# Tuning an antibody Fv against an addiction module antitoxin

The target, an addiction module antitoxin: MTSIYWTPEATQDRDDIYNWIDADNPSAAADLDELIEQKAAALAPHPALGRPGRVAGTRELVVHRNYVLVYDVAGDAVRILRVLHARRQWPAITATRDPPERSDD

The starting antibody Fv: VH: QVQLKESGPGLVAPSQSLSITCTVSGLSISTYFFNWVRQPPGKGLEWLGMILPGGSTNYNSTLKSRLSISKDNSKSQIFLKMNSLQTIDDARYYCVRDGTSATDFAYWGQGTLVTVSA VL: QAVVTQESALTTSPGETVTLTCRSSTGAITEDNRVNWVQEKPDHLFTGLIGAKNNRIPGVPARFSGSLIGDKAALTITGAQTEDEAIYFCALYDKGQSVFGGGTKLTVL

A model of the two together, with the target as the first chain:
């Protein structure tokens, strides 16, 4: 039985998204949070539902046109690593460069 | 099966601090929103604050300077601390978990009675 | 901060349909608001009934429904039962704050 584990970073991402949207649109903040939880729960029966992620060993599941879950599969667990806005730089890039276009390594 | 149980001191001297623990059994608390709500004797409900899954908090703006909410996921516990109690703070204090929506008041503990007296 | 107003008391009879209302001092309650309904029974037994978007909390009898009527939120009990005699609170959420109404005591005779 596959379990869902939320890392501290992922739960903080979830809080940040909620609080950012809630300041101007409480209904939208709640709706998105419900969708995030729903999509993460869908990974328990279907760990391969997302696409291979931008970081080796991770996968990404689109939650909303502007938001993705970053996760991996570790034994009997799906670990939710981050919840990111689609345009957000991740992993972080040094301050000596413009924000990345789509760069591959 | 899932239960919320508040545990507090019962009696608090004026000007002292209140600490209440909500212990949750039957599930992990890490991804839920929790609220603290109180009911003074014979009166209605007053929302105190909430804690989000990642530990962020929002407090009743009129009480914010006296409140602190935190949690320990590994112990399945949510904590309320309130400073500078006076008799106006006499109430039954409740821990409340969300439902489908982040701000739902879906599942309530039994509450713990707190009386402020010398 | 908003003041949330409810009827102080209502009386109904078994089998009747009764509607409780919830009004905000800051304006009309709309689809963009989040409103909850909570029941208090003796002794201090609180149960969530209706959550955001008028979703019924799991396990709550189908006779309880939430809606918007004009500029107010409403809780309707279709076919009230004697065990529905209780105090009903609404709560309004806005920008990180929740505010409870004063509660409506429903008597079922």
């Amino acid at each position: 039985m596959t379990s869902i584990y939320w890392t501290p970073e992922a739960t903080q991402d979830r809080d940040d998204i909620y609080n950012w949207i809630d300041a101007d649109n409480p209904s939208a903040a709640a709706d998105l949070d419900e969708l995030i939880e729903q999509k993460a729960a869908a990974l328990a029966p279907h760990p391969a539902l997302g696409r291979p992620g931008r970081v080796a060993g991770t996968r990404e599941l689109v939650v909303h046109r502007n938001y993705v879950l970053v996760y991996d599969v570790a034994g009997d667990a799906v670990r939710i690593l981050r919840v990111l806005h689609a345009r957000r730089q991740w992993p972080a890039i040094t301050a000596t460069r413009d924000p990345p276009e789509r760069s591959d390594d | 099966q899932v239960q919320l149980k508040e545990s507090g001191p019962g009696l608090v001297a004026p000007s002292q601090s209140l600490s209440i623990t909500c212990t949750v059994s039957g599930l992990s608390i890490s991804t839920y929103f929790f609220n603290w709500v109180r009911q003074p004797p014979g009166k209605g409900l007053e929302w105190l604050g909430m804690i989000l899954p990642g530990g962020s908090t929002n407090y009743n703006s009129t009480l914010k300077s006296r409140l602190s909410i935190s949690k320990d996921n590994s112990k399945s516990q949510i904590f309320l601390k309130m400073n500078s109690l006076q008799t106006i703070d006499d109430a039954r204090y409740y821990c409340v978990r969300d439902g489908t929506s982040a701000t739902d008041f879906a599942y309530w503990g039994q509450g713990t009675l707190v009386t402020v007296s010398a | 901060q908003a003041v949330v107003t409810q009827e102080s008391a209502l009386t109904t009879s078994p089998g009747e349909t009764v509607t409780l209302t919830c009004r905000s001092s800051t304006g009309a309650i709309t689809e963009d608001n989040r409103v909850n309904w909570v029941q208090e029974k003796p002794d201090h037994l609180f149960t969530g009934l209706i959550g955001a978007k008028n979703n019924r909390i799991p396990g709550v009898p189908a006779r309880f429904s939430g809606s918007l009527i004009g500029d107010k939120a409403a809780l309707t009990i279709t076919g009230a039962q004697t065990e529905d005699e209780a105090i009903y609170f609404c709560a309004l959420y806005d920008k990180g704050q929740s505010v409870f109404g004063g509660g409506t005591k429903l008597t079922v005779l």

The site is mostly helical, running from Thr11 to Glu37, with Trp6 contributed by a strand. Antibody residues carry H: or L: for the heavy or light chain and are numbered sequentially along each chain; unprefixed residues belong to the target. Initially, CDR-H2 hydrogen-bonds to Asp15, several heavy-chain side chains rest against Tyr18, and the light chain reaches Asp22, Pro26, Ala30 and Asp31.

All structures and binding outcomes here are computed, and none is measured. Each step modifies the parent, meaning the best design so far.

## 1. H:Asn58

Does the variant with lysine in place of H:Asn58 bind less well than the parent?

No, it is predicted to bind better. The asparagine, in CDR-H2, only grazes Asn19. Lysine lies against Tyr18, hydrogen-bonds to Asn19 and forms a salt bridge with Asp22, so its length and positive charge appear to suit this acidic helix. The replacement is carried forward.

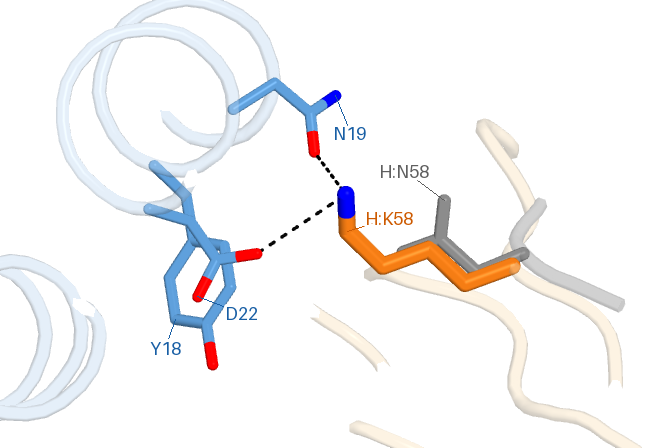
Lysine (orange) in place of H:Asn58 (gray), with the target's Tyr18, Asn19 and Asp22 in blue. The close-ups each come from a single predicted structure, whose polar contacts are dashed; the text goes by what most predictions agree on, which may be fewer bonds.

## 2. H:Phe33, H:Lys58, H:Ser101 and L:Arg34

Is binding tighter or looser with leucine in place of H:Phe33, arginine in place of H:Lys58, threonine in place of H:Ser101 and alanine in place of L:Arg34?

Much looser, the prediction says. H:Leu33 loses the ring's packing against Tyr18 and Asp33, and H:Thr101 loses the hydrogen bond to Glu34. L:Ala34 cannot make the salt bridges that this parent's arginine forms with Asp31 and Glu34. H:Arg58 keeps lysine's polar contacts but leaves Tyr18. No single loss can be blamed.

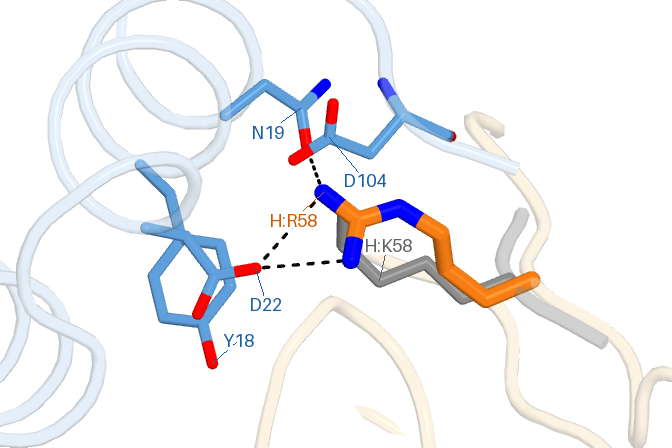
Arginine in place of H:Lys58, near Tyr18, Asn19 and Asp22.

## 3. H:Ser30

Would threonine in place of H:Ser30 be preferred for engaging the target?

No, the two are predicted to bind about equally. Both residues merely brush Thr11 from CDR-H1, so the extra methyl group probably has little to act on. The parent stays.

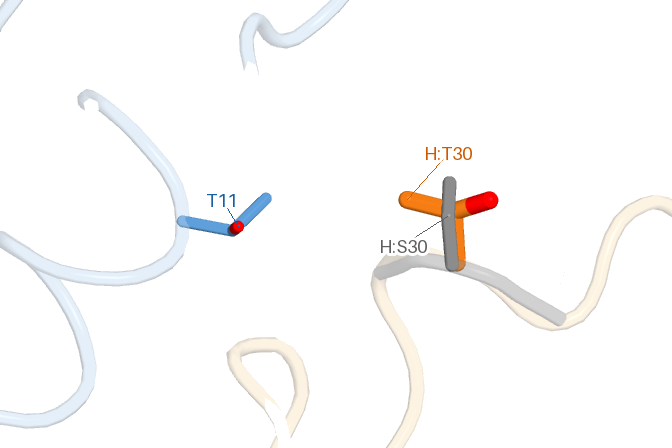
Threonine in place of H:Ser30, beside Thr11.

## 4. H:Leu52 and H:Ala102

Does the variant with lysine in place of H:Leu52 and proline in place of H:Ala102 bind less well?

No, its predicted binding is better. H:Lys52 keeps leucine's packing against Asp15 and Tyr18 and adds a hydrogen bond to Asn19, while H:Lys58 loses its own. In CDR-H3, alanine meets only Tyr18, whereas proline also covers Ala30 and Glu34 and may stiffen the loop. Either replacement could be responsible, and both are carried forward.

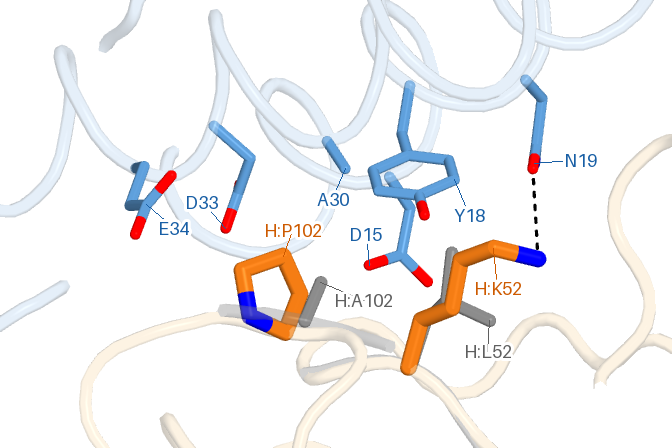
Lysine in place of H:Leu52 and proline in place of H:Ala102, with Asp15, Tyr18, Asn19, Ala30 and Glu34.

## 5. H:Pro102 and L:Arg34

Is binding tighter or looser with isoleucine in place of H:Pro102 and asparagine in place of L:Arg34?

Far looser in the prediction, and the complex cannot be modelled reliably. In the parent, both residues meet Ala30 and Glu34. Branched isoleucine may fit poorly there, and neutral asparagine cannot form salt bridges, but these explanations are tentative.

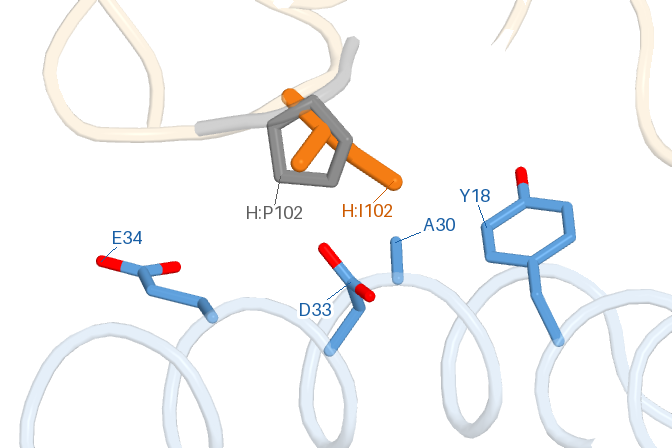
Isoleucine in place of H:Pro102, with Tyr18, Ala30, Asp33 and Glu34.

## 6. H:Pro53 and H:Gly54

Would aspartate in place of H:Pro53 and arginine in place of H:Gly54 be preferred?

No, the parent is predicted to bind far better, and the variant finds no dependable placement. The parent's proline skims Thr11, Arg14 and Asp15, and its glycine backbone hydrogen-bonds to Asp15. Arginine might crowd this close approach, while removing proline could reshape the loop.

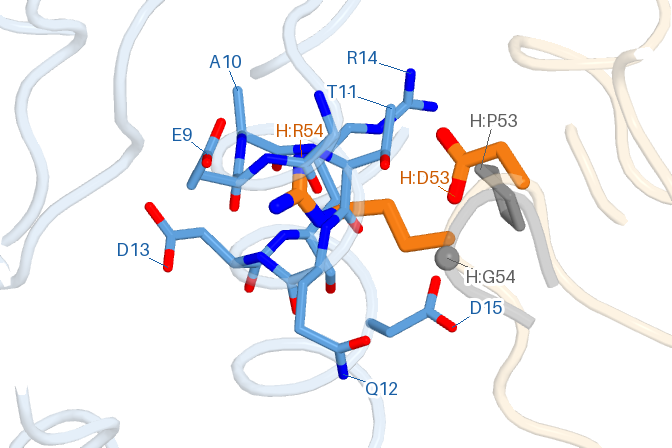
Aspartate in place of H:Pro53 and arginine in place of H:Gly54, laid onto the parent's pose near Thr11, Arg14 and Asp15.

## 7. H:Met50 and H:Gly54

Does the variant with glutamate in place of H:Met50 and tyrosine in place of H:Gly54 bind less well?

Yes, far less well by prediction, with its position on the target uncertain. Glutamate puts a charge where methionine lightly touches Tyr18, and tyrosine puts a bulky ring where backbone meets Asp15. Either could be disruptive.

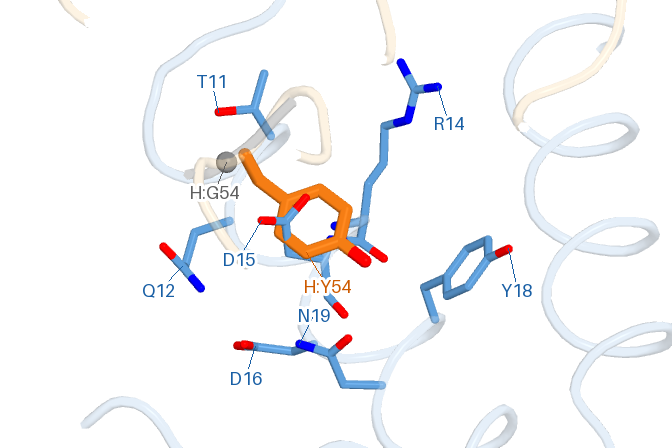
Tyrosine in place of H:Gly54, laid onto the parent's pose near Thr11, Gln12 and Asp15.

## 8. L:Arg34

Does phenylalanine in place of L:Arg34 tighten or loosen binding?

It loosens predicted binding greatly. The ring, in CDR-L1, lies against Pro26, Ser27 and Ala30, but arginine's salt bridges to Asp31 and Glu34 disappear, as does the one from L:Lys53 to Glu34. In this parent, aromatic packing seems a poor trade for charge pairing.

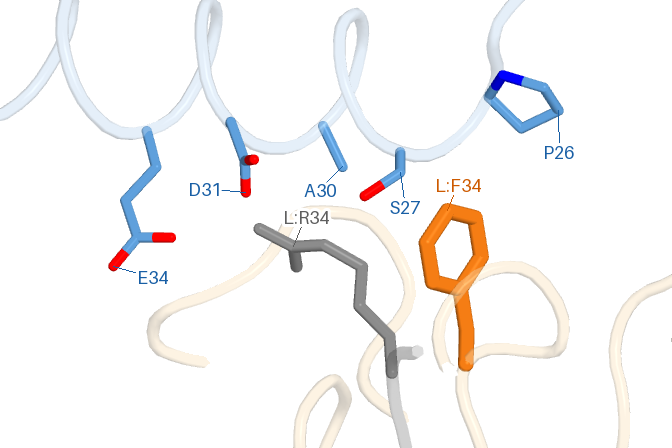
Phenylalanine in place of L:Arg34, with Pro26, Ser27, Ala30, Asp31 and Glu34.

## 9. H:Gly55, H:Ser56, H:Lys58 and H:Pro102

Would asparagine in place of H:Gly55, threonine in place of H:Ser56, alanine in place of H:Lys58 and leucine in place of H:Pro102 be preferred?

No, the parent is predicted to bind better. H:Asn55 and H:Thr56 preserve the hydrogen bonds to Asp15. However, H:Ala58 gives up the Asp22 salt bridge, and H:Leu102 keeps Ala30 while losing Tyr18 and Glu34. These two are the likelier causes, though neither is isolated.

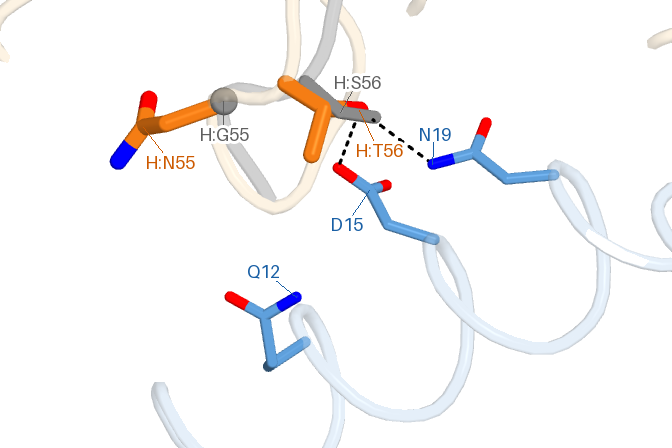
Asparagine in place of H:Gly55 and threonine in place of H:Ser56, with Gln12, Asp15 and Asn19.

## 10. L:Arg34

Does the variant with leucine in place of L:Arg34 bind less well?

Yes, it is predicted to, though the drop is smaller than with phenylalanine. Leucine sits against Pro26 and Ser27 but forfeits the salt bridges to Asp31 and Glu34. Its smaller side chain may be easier to accommodate than the ring.

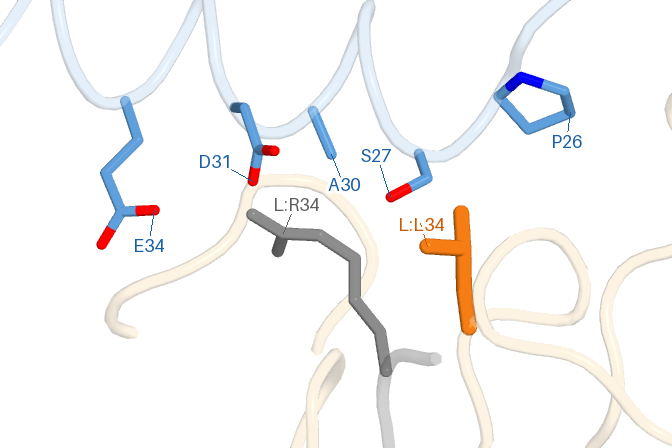
Leucine in place of L:Arg34, with Pro26, Ser27, Ala30, Asp31 and Glu34.

## 11. L:Asn33

Is binding tighter or looser with histidine in place of L:Asn33?

Neither: predicted binding is about the same. This CDR-L1 position makes no lasting contact with the target as either residue, and the parent stays.

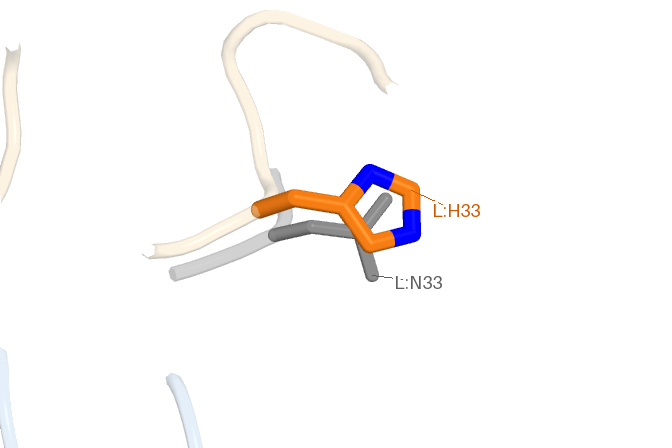
Histidine in place of L:Asn33, with no target residue close enough to be drawn.

## 12. H:Lys52, H:Asp98, L:Arg34 and L:Ser98

Would leucine in place of H:Lys52, serine in place of H:Asp98, leucine in place of L:Arg34 and tryptophan in place of L:Ser98 be preferred?

Yes, this variant is predicted to bind better, and all four replacements are carried forward. H:Leu52 still rests on Asp15 and Tyr18, and the Asn19 hydrogen bond passes back to H:Lys58. L:Leu34 again trades salt bridges for packing on Pro26 and Ser27. CDR-H3 adjusts: H:Thr100 meets Glu34, and H:Pro102 exchanges Tyr18 for Asp33.

Since L:Leu34 alone is unfavorable, the gain presumably depends on its companions. Neither H:Ser98 nor L:Trp98 contacts the target steadily, so the contacts leave the result partly unexplained. Those two might reshape the loops, and removing an aspartate might help against an acidic surface.

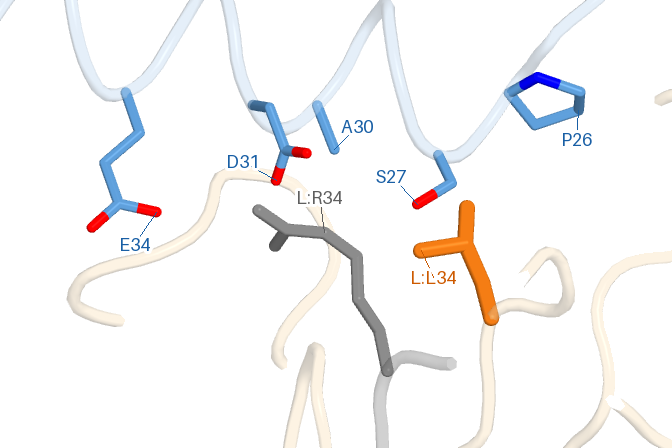
Leucine in place of L:Arg34, with Pro26, Ser27, Ala30, Asp31 and Glu34.

## 13. H:Gly54

Does the variant with aspartate in place of H:Gly54 bind less well?

Yes, predicted binding is far weaker, and no trustworthy arrangement emerges. This time position 54 changes alone. Aspartate probably crowds the spot where glycine's backbone bonds to Asp15, and two neighboring negative charges would also repel.

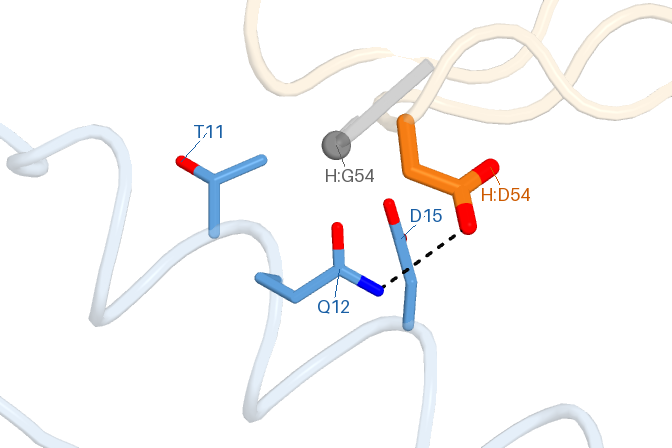
Aspartate in place of H:Gly54, with Thr11, Gln12 and Asp15.

## 14. H:Pro53, H:Pro102, L:Leu34 and L:Tyr93

Is binding tighter or looser with threonine in place of H:Pro53, serine in place of H:Pro102, arginine in place of L:Leu34 and methionine in place of L:Tyr93?

Looser, according to the prediction. H:Thr53 gains packing on Thr11 and Arg14 and a backbone hydrogen bond to Asp15, while L:Arg34 recovers both salt bridges. But H:Ser102 only skims Ala30 and Asp33, where proline sits snugly, and L:Met93 keeps Pro26 but loses tyrosine's hydrogen bond and packing with Asp22. The losses apparently outweigh the gains.

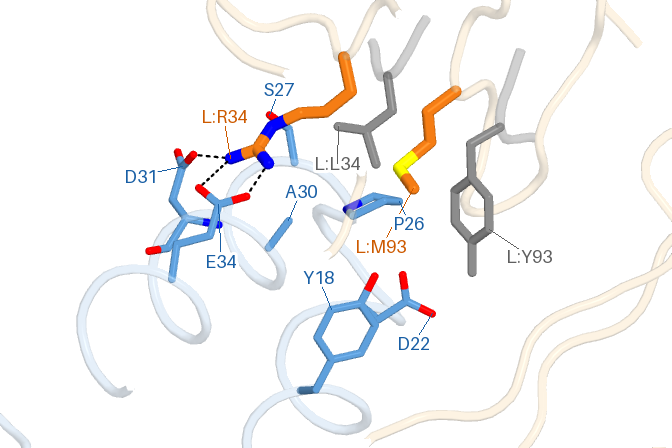
Arginine in place of L:Leu34 and methionine in place of L:Tyr93, with Asp22, Pro26, Ser27, Asp31 and Glu34.

## 15. H:Phe105 and L:Leu34

Would leucine in place of H:Phe105 and arginine in place of L:Leu34 be preferred?

No, neither design is predicted to bind better, so the parent stays. Heavy-chain position 105 has no stable target contact either way. L:Arg34 keeps Ser27 and swaps Pro26 packing for a salt bridge to Asp31, seemingly an even exchange in this setting.

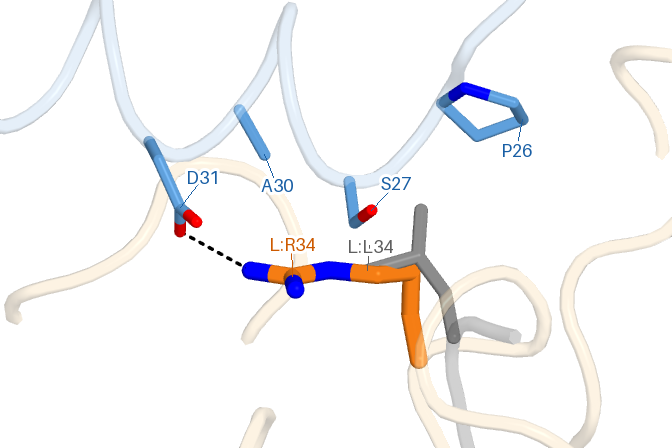
Arginine in place of L:Leu34, with Pro26, Ser27, Ala30 and Asp31.

## 16. H:Gly54

Does the variant with serine in place of H:Gly54 bind less well?

Yes, predicted binding is weaker. Serine keeps the backbone bond to Asp15, adds a side-chain bond, and presses against Thr11, Gln12 and Asp15. Yet H:Gly55 and H:Ser56 lose their hydrogen bonds to Asp15. Even a small side chain appears to displace the loop, costing more than it contributes.

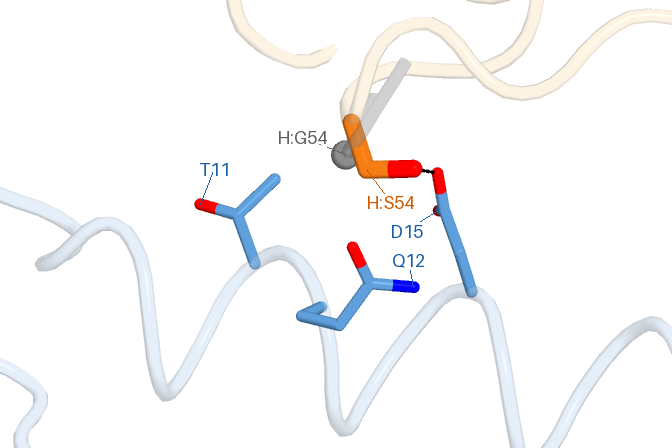
Serine in place of H:Gly54, with Thr11, Gln12 and Asp15.

## 17. H:Gly54 and H:Lys58

Is binding tighter or looser with serine in place of H:Gly54 and glycine in place of H:Lys58?

Far looser, the prediction says. Serine again makes its own contacts while its neighbors lose their backbone bonds to Asp15. H:Gly58 also abandons Asn19 and Asp22, and H:Phe33 slips off Asp33. The larger drop than with serine alone supports the value of the lysine.

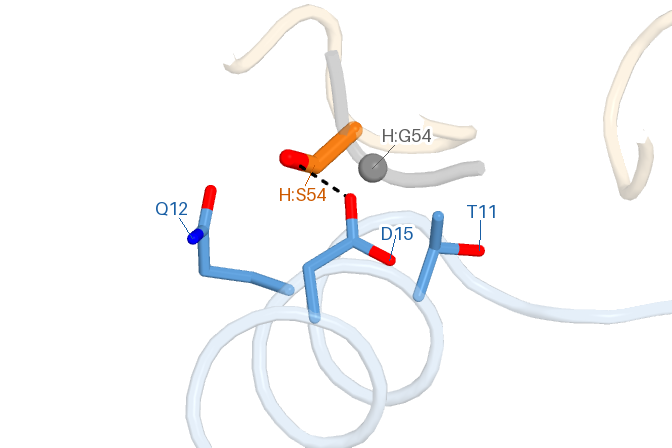
Serine in place of H:Gly54, with Thr11, Gln12 and Asp15.

## What the target wants

The best design comes from step 12 and is predicted to bind far better than the start, with a confidently modelled interface. It carries H:Lys58, H:Ser98, H:Pro102, L:Leu34 and L:Trp98, with the original H:Leu52 restored.

Its sequence: VH: QVQLKESGPGLVAPSQSLSITCTVSGLSISTYFFNWVRQPPGKGLEWLGMILPGGSTKYNSTLKSRLSISKDNSKSQIFLKMNSLQTIDDARYYCVRSGTSPTDFAYWGQGTLVTVSA VL: QAVVTQESALTTSPGETVTLTCRSSTGAITEDNLVNWVQEKPDHLFTGLIGAKNNRIPGVPARFSGSLIGDKAALTITGAQTEDEAIYFCALYDKGQWVFGGGTKLTVL

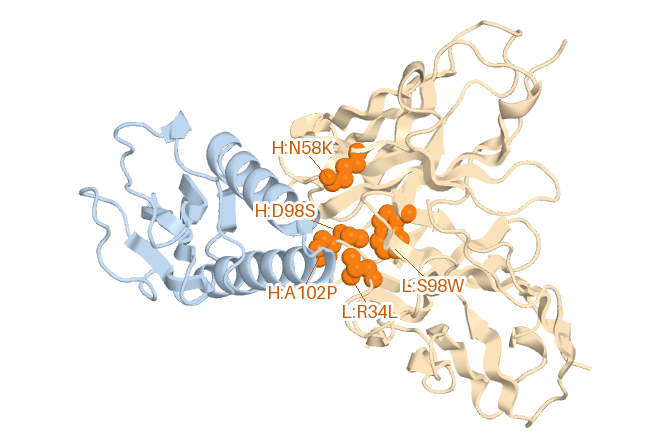
The final complex, with the target in pale blue, the antibody in pale orange and side chains that differ from the start as orange spheres.

The predictions favor a CDR-H2 loop that wraps Asp15 in hydrogen bonds from H:Gly54, H:Gly55 and H:Ser56, with glycine at position 54. They also favor long, positive H:Lys58 reaching Asn19 and Asp22, the clearest individual gain.

With support only from combined replacements, they favor aromatic H:Phe33 against Tyr18 and Asp33, compact H:Pro102 against Ala30 and Asp33, and L:Tyr93 offering a hydroxyl to Asp22 and a ring to Pro26. H:Leu52 on Tyr18, H:Thr31 on Trp6 and positive L:Lys53 at Asp31 add further contacts. Light-chain position 34 depends on context: arginine is preferred in the earlier parent, while leucine serves alongside the step 12 replacements.

The predictions argue against adding a side chain at heavy-chain position 54, shortening H:Lys58, or putting phenylalanine at light-chain position 34. They also caution against any new contact that costs neighboring residues their hold on Asp15.